User: The target is the alpha-ketoglutarate-dependent dioxygenase AlkB from Alphaproteobacteria.

Target sequence: MPSLKTRQPQSAGQGDLFRAPDFRAPDLHARDDLPEGFHYQPELITAKEEAELVRQLESLAFQPFDFHGHLANRRVVGFGLRYDFDQRKVVEAPPIPAFLMPLRDKVAAFARLPADSFVHVLINEYRPGAGIGWHRDKPQFDAVAGVSLLAPCSFRLRRKNGTRWARETVTLAPRSAYLMTGPARTEWEHSIPPVAAHRYSITLRTLRPQRSR

Starting binder sequence: SKEERRRRLIEIIYRAFKKQYPGLSEEQAEKKFAELLDYVKENADFDDEDDMTVFTAAERFMIDDPQ

Computed backbone of the complex, before any changes:
């Protein structure tokens, strides 16, 4: 007998079709427990803006990285400044495409940061079955924002708390943005379990200031 | 078993590694792959993390910021 029978957990599933779970229903309580420095805004962009972005993304030269079919079907393309581990410095990459500049402006307004401080963009395409395991963004980046397109995903966060893990989950709806600063950025790891439907993530990042610190 | 899973994960990582670094000599590849495995061990626990987390650590070594 499940200990959860006093709640109505999985009885919400009603279709036989393979679809993503309804991420909106599980999020109501997760917002009260969001890590310090994690911020979320639904509907950062309109459906029309989303459709135009998706059309533009389809023309990009995404590069596959496939572990021989294991957790497959995530492709990436990056723009702006990146960190070169061999040279231990920031180097040039292809410039951020003009079609992303209005989105960067909206992200910057949400983040309350100068738009031109978002110097790095990474776009992930997730096809059904794709995900990304537990990690943190690399230490040369400071603020990290992400914009979700097309389908929702479960965005899981965890932080080691002595011998136990603190865990939180946020559903990232299409057209939403998140922002990670402070502890959400430096102490919490995040992951996305395999997605059920095609989605894009546009991640924008600032660099950690080297001159001021 | 844990041993069988670890061997399988390492084999999968090796195949991705070979695709990522096709021009290395045998000696260079051995050295680079050892570095990759050390990185994965530092960033994921083979025995206690799911497969996707192990593969994400390998990806982050081979590709700058796969996010």
């Amino acid at each position: 007998m499940p200990s959860l029978k006093t709640r109505q957990p999985q009885s919400a599933g009603q279709g036989d079709l393979f679809r993503a779970p309804d991420f909106r229903a599980p999020d109501l309580h997760a917002r009260d427990d969001l890590p310090e420095g994690f911020h979320y805004q639904p509907e950062l962009i309109t459906a029309k803006e989303e459709a135009e972005l998706v059309r533009q993304l389809e023309s990009l030269a995404f590069q596959p990285f496939d572990f021989h079919g294991h957790l497959a079907n995530r492709r990436v393309v990056g723009f702006g400044l990146r960190y070169d581990f061999d040279q231990r410095k920031v180097v040039e990459a292809p410039p951020i495409p003009a079609f992303l500049m209005p989105l960067r402006d909206k992200v910057a307004a949400f983040a309350r940061l100068p738009a031109d401080s978002f110097v790095h963009v990474l776009i992930n395409e997730y096809r059904p079955g794709a995900g990304i395991g537990w990690h943190r963004d690399k230490p040369q980046f400071d603020a990290v924002a992400g914009v979700s397109l097309l389908a929702p995903c479960s965005f899981r966060l965890r932080r080691k708390n002595g011998t136990r893990w603190a865990r939180e989950t946020v559903t990232l709806a299409p057209r939403s943005a998140y922002l990670m600063t402070g502890p959400a950025r430096t102490e919490w790891e995040h992951s996305i379990p395999p997605v059920a439907a095609h989605r894009y993530s546009i991640t924008l990042r600032t660099l950690r200031p080297q001159r001021s610190r | 078993s844990k041993e069988e899973r670890r061997r399988r994960l390492i084999e999968i990582i090796y195949r991705a590694f070979k695709k990522q670094y096709p021009g290395l000599s045998e000696e260079q590849a051995e050295k680079k792959f050892a570095e990759l495995l050390d990185y994965v061990k530092e960033n994921a626990d083979f025995d206690d993390e799911d497969d996707m987390t192990v593969f994400t650590a390998a990806e982050r070594f081979m590709i700058d910021d796969p996010q």

Reply: Every structure and outcome here is a computed prediction rather than a measurement.

User: Any binding penalty from R8Y/T56I in the binder?

Reply: Yes, a large predicted penalty, with no reliable placement on the target. Binder R8 has no steady contact, but T56, on helix 3, lies against target I132, G133 and H135 and hydrogen-bonds to the G133 backbone. Isoleucine lacks the hydroxyl for that bond, a plausible cause.

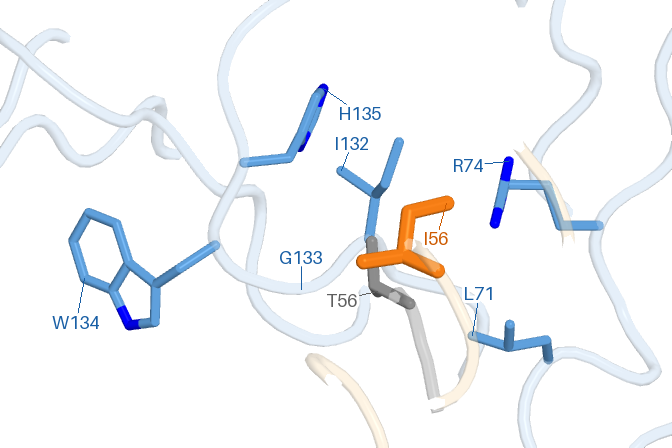
T56I near target I132, G133 and H135, with the old side chain gray, the new one orange and target residues blue. These views use one predicted model apiece and draw its polar contacts as dashes; the text counts only contacts that most of the models share.

User: Does I12W/T56H/M62I hurt or help binding?

Reply: It hurts badly in the prediction, leaving the binding mode uncertain. Binder I12 normally touches target F67 and H70, and M62 touches target F65 and F67. Bulky rings at 12 and 56 may not fit, though no mutation is isolated.

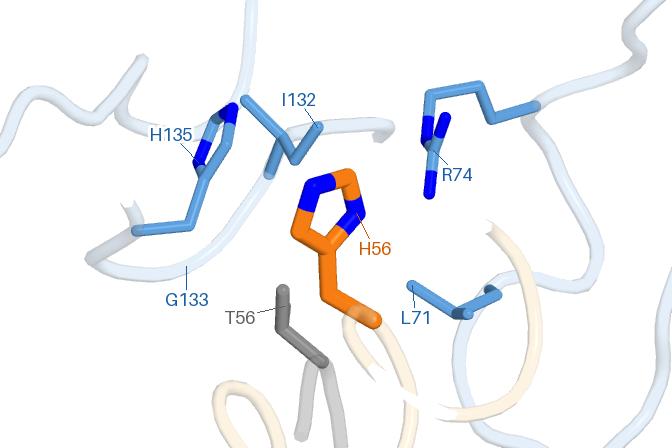
T56H beside target I132, G133 and H135.

User: With A16V/F55H/A58S, would the complex be more or less stable?

Reply: Much less stable, as modelled, with no dependable arrangement. All three original residues contact target F67, and binder F55 also reaches target H70 and L71. Histidine and serine probably make poorer partners for this largely nonpolar patch.

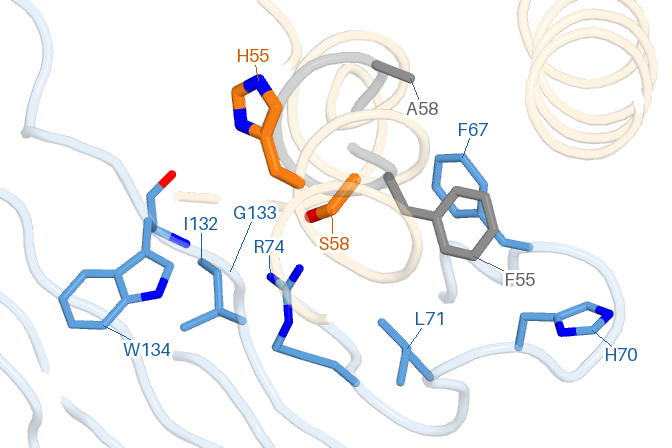
F55H and A58S, laid onto the earlier pose, near target F67, H70 and L71.

User: True or false: M52Y/T53M/D65Y would cost some binding.

Reply: True; predicted binding falls sharply and the docking is uncertain. Binder M52 lies along target L71 and G131 to G133, T53 hydrogen-bonds to the target's W134 backbone, and D65 touches target K138. Methionine cannot replace that hydroxyl, and tyrosine may crowd position 52.

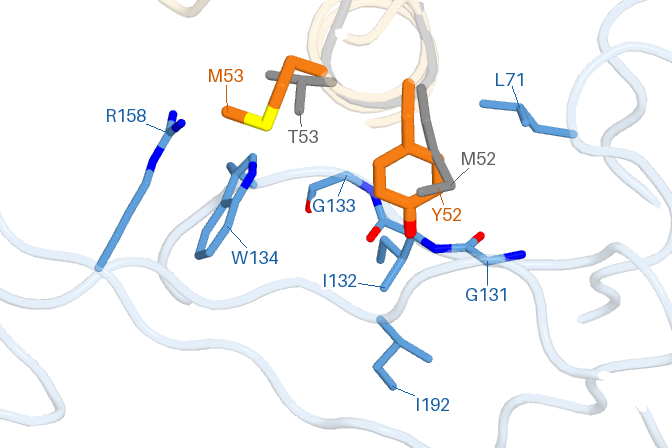
M52Y and T53M, laid onto the earlier pose, near target G131 to W134.

User: How does R8Q/P66A look for binding?

Reply: Unremarkable, with predicted binding about unchanged. Binder position 8 still has no steady contact. Binder P66 only grazes the target around R74 and V76, and alanine grazes target Q63, so little seems at stake. The starting binder remains the parent sequence.

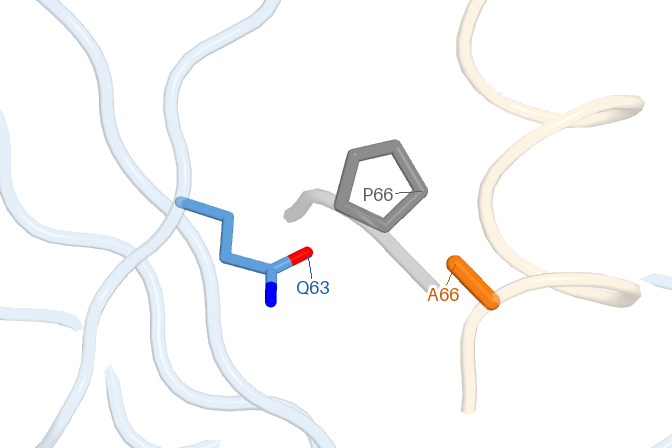
P66A near target Q63, with the old binder laid onto the new pose.

User: Any penalty from R60M/M62I?

Reply: None; it's a predicted bonus, and both mutations enter the parent sequence. Binder M60 keeps arginine's packing on target H135 and K138, trading a hydrogen bond to the target's R136 backbone for a backbone bond to K138. Removing a positive charge beside that lysine may help. Binder I62 keeps target F65 but gives up F67, and the two contributions cannot be separated.

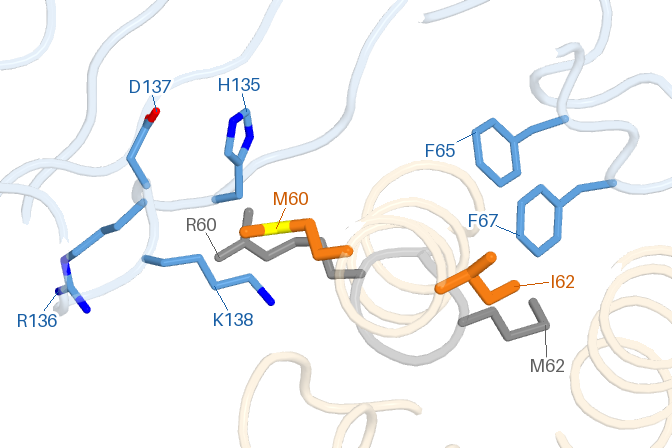
R60M and M62I among target F65, F67, H135 and K138.

User: Say whether I13V/A16S/E49L hurts or helps.

Reply: It hurts predicted binding. The shorter binder V13 loses target F67, and L49 loses the salt bridge to target R158. Binder S16 keeps F67 and hydrogen-bonds to the target's D66 backbone, while binder D48 picks up R158, but apparently these do not compensate.

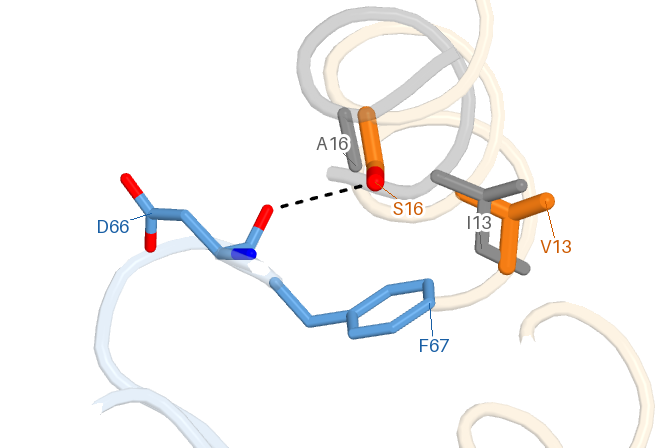
A16S and I13V near target D66 and F67.

User: If E49F/M52A went in, would the complex be more or less stable?

Reply: Far less stable, by prediction, with no trustworthy placement. Phenylalanine cannot form binder E49's salt bridge to target R158, and alanine is probably too short to cover target G131 to G133 and P194 as methionine does.

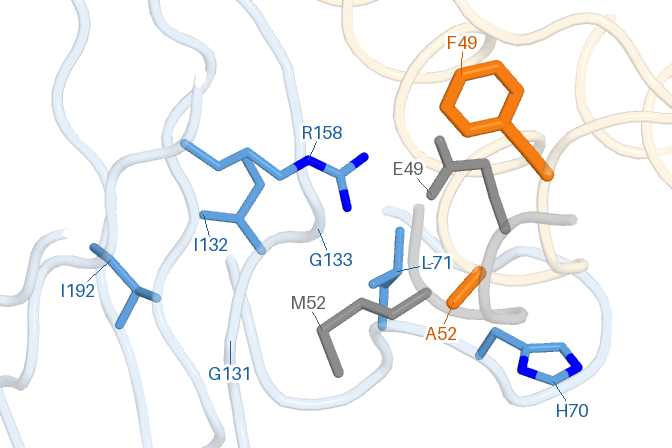
M52A and E49F near target G131 to G133 and R158.

User: True or false: M52F/F55H/E59H would cost binding.

Reply: True, a large computed loss. Binder F52 gains target H70 and L71 but leaves I132 and P194, while binder H55 loses H70. Binder H59 loses target F67 and turns glutamate's salt bridge with target R74 into a hydrogen bond. Poorer packing across helix 3 may be responsible.

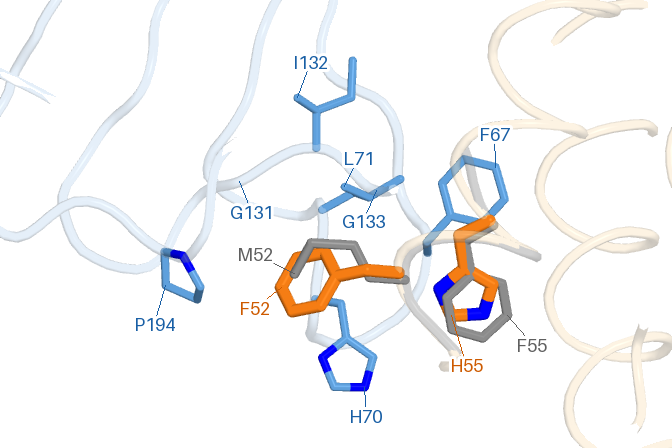
M52F and F55H near target F67, H70, L71 and I132.

User: How does A16F/M52L/E59M look?

Reply: Very poor; predicted binding deteriorates and no convincing complex emerges. Phenylalanine may overfill binder A16's place against target F67, branched leucine may fit the target's G131 to G133 stretch less well than methionine, and M59 has no charge for target R74.

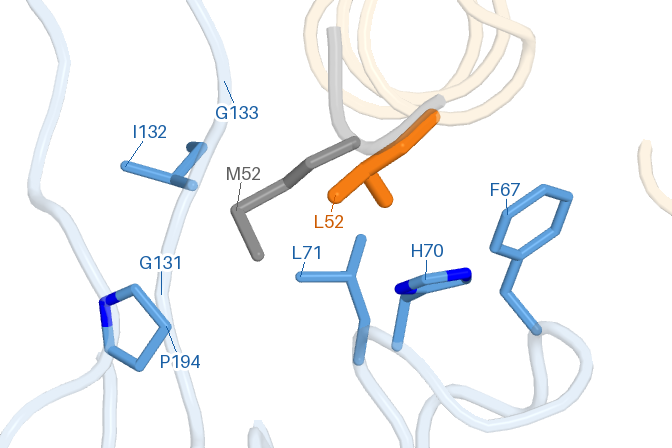
M52L beside target G131 to G133 and P194.

User: Any penalty from Q28E/E35Q/D65N?

Reply: None; predicted binding improves, and all three join the parent sequence. Binder E35, on helix 2, and D65, in the tail, both sit near the negative target D86. Neutral amides probably relieve that repulsion, and N65 now touches target F85. Binder position 28 has no steady contact either way.

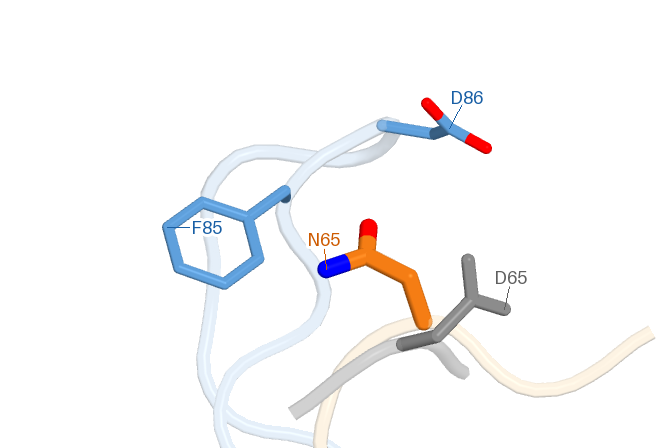
D65N near target F85 and D86.

User: Does R15P/T56V/A58E hurt or help?

Reply: It hurts greatly, as computed, and the binder's position is uncertain. Binder R15 only brushes target H68, but proline may disrupt helix 1. Valine keeps threonine's shape without the hydroxyl for the target's G133 backbone, and E58 puts charge where alanine meets target F67. Any of these could matter.

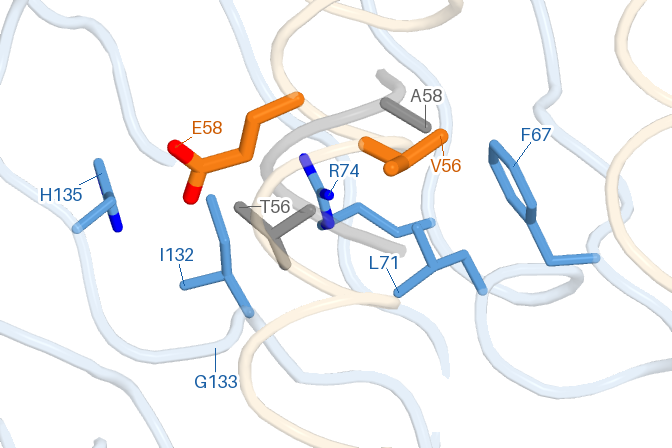
T56V and A58E, laid onto the earlier pose, near target F67 and G133.

User: Would I13V/A16L/D64R make the complex more or less stable?

Reply: Much less stable in the model. Binder R64 loses aspartate's salt bridge to target K138 and its contact with target F85, and likely repels the lysine. Binder V13 loses a faint touch on target F67. Binder L16 adds target F65, but A58 loses F67, perhaps through crowding.

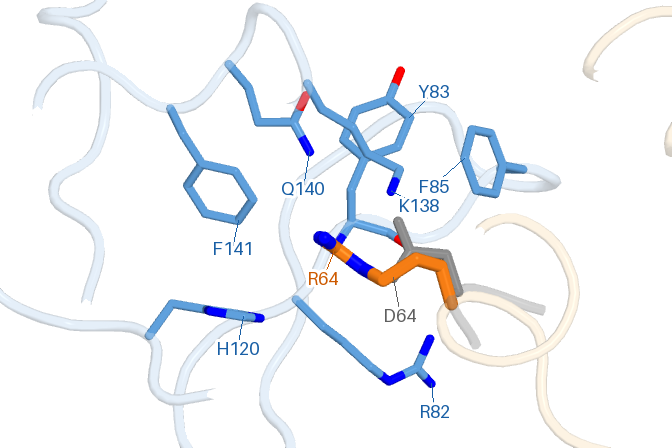
D64R near target R82, F85 and K138.

User: True or false: E49D/E59S/P66F would cost binding.

Reply: False; predicted binding is about the same, and the parent sequence stays. Binder D49 keeps the bridge to target R158 without sitting close to target E189. Binder S59 still touches target F65 and F67 but loses the R74 bridge. Binder F66 trades target R82 for Q63, F65 and V76. Either the R74 bridge is dispensable or gains offset its loss.

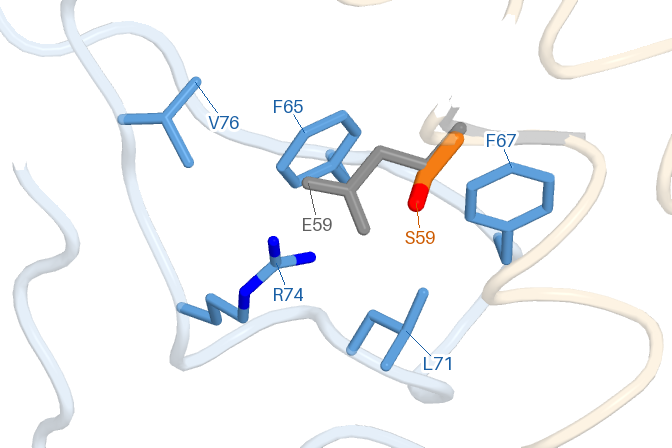
E59S near target F65, F67 and R74.

User: How does R15Q/E59I/I63T look?

Reply: Poor, with a steep predicted decline. Binder Q15 loses a marginal contact with target H68, and I59 rests against target R74 without pairing with its charge. Binder T63 only skims target F65 and V76, where isoleucine packs, suggesting a need for nonpolar bulk.

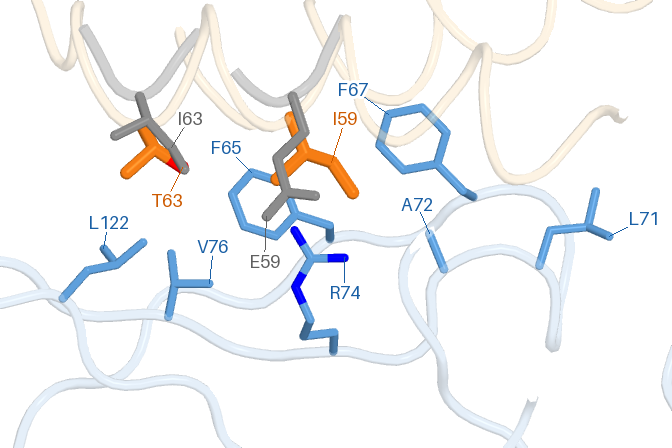
E59I and I63T near target F65, R74 and V76.

User: Any penalty from E49D/A58V/F61W?

Reply: None; it's a predicted gain, and the parent sequence takes all three. Binder D49 again keeps target R158 while avoiding E189. Binder V58 offers target F67 more nonpolar surface than alanine, and helix 1 gains contacts with target D66 and H70. Binder position 61 has no steady contact before or after, so contacts cannot explain any role for tryptophan.

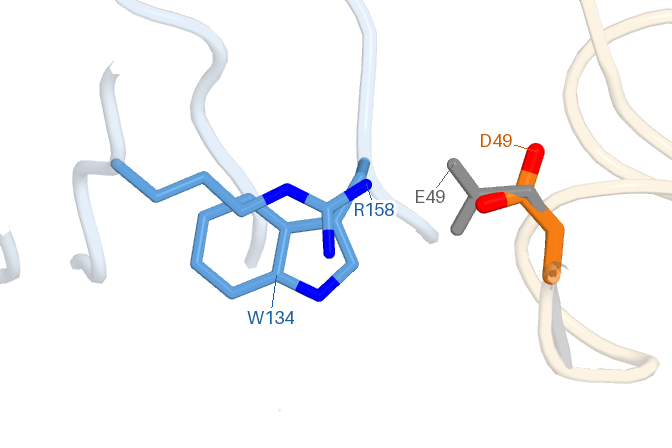
E49D near target W134 and R158.

User: Say whether E59D/I62K hurts or helps.

Reply: It hurts predicted binding severely. Binder D59 keeps the bridge to target R74 but loses F67, while K62 brings charge against target F65. Binder I12 also loses F67, and D48 replaces D49 at target R158. Disturbed packing around the phenylalanines is a plausible cause.

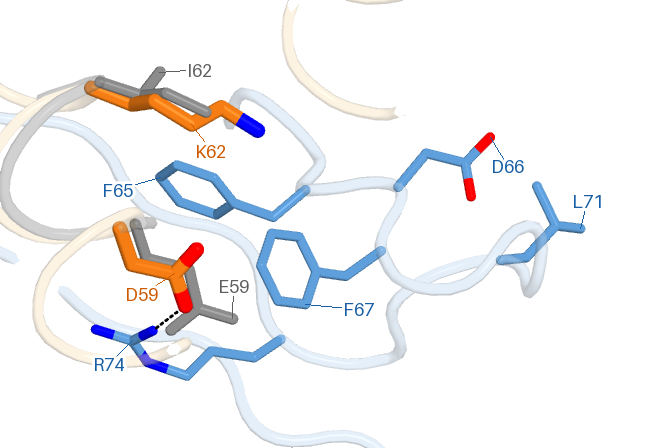
E59D and I62K near target F65, F67 and R74.

User: With M52F/M60L/P66N, is the complex more or less stable?

Reply: Far less stable, by prediction. Binder F52 loses target L71 and P194, and F55 loses L71 too. Binder L60 keeps its backbone bond to target K138 but stops packing against it, and N66 swaps target R82 for a hydrogen bond to Q63. Flexible methionines may follow these surfaces better.

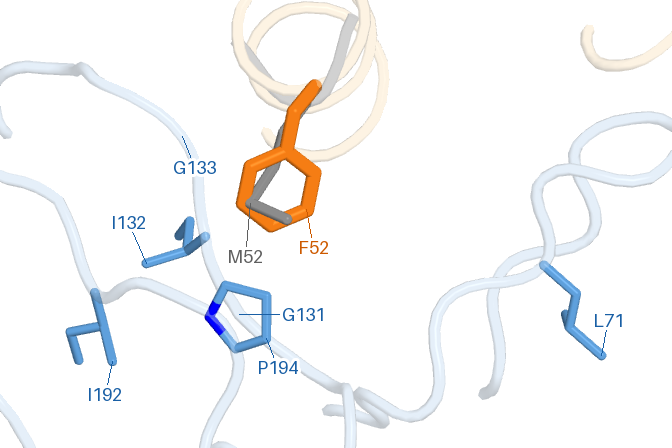
M52F near target L71, G131 to G133 and P194.

User: Which design is best overall?

Reply: The one combining R60M/M62I, Q28E/E35Q/D65N and E49D/A58V/F61W. Its predicted binding is far better than the starting binder's, and its interface is modelled with confidence.

Its sequence: SKEERRRRLIEIIYRAFKKQYPGLSEEEAEKKFAQLLDYVKENADFDDDDDMTVFTAVEMWIIDNPQ

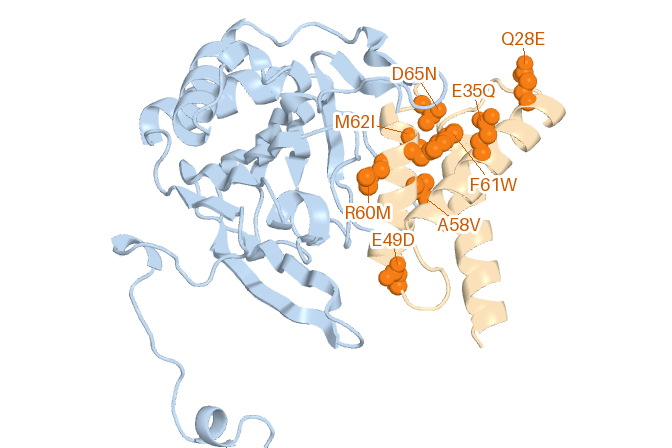
The whole final complex, with the target pale blue, the binder pale orange and side chains that differ from the start as orange spheres.

User: What does this target want from a binder?

Reply: The predictions favor a nonpolar face against target F65, F67 and L71, supplied by binder I12, a small A16, aromatic F55, V58, I62 and I63. Along target G131 to K138, they favor flexible methionines at binder positions 52 and 60, and threonines at 53 and 56 to hydrogen-bond with the target backbone.

They also favor acidic binder residues facing the target's positive charges: D49 at R158, D64 at K138 and E59 at R74, although serine at 59 is tolerated in one combination. Near target D86, neutral amides at binder positions 35 and 65 are preferred.

The changes to avoid are replacing binder M52 or T56, enlarging A16, adding polarity or charge at 55, 58, 62 or 63, and making 64 positive. Because every design combines mutations, each single-position preference remains an inference.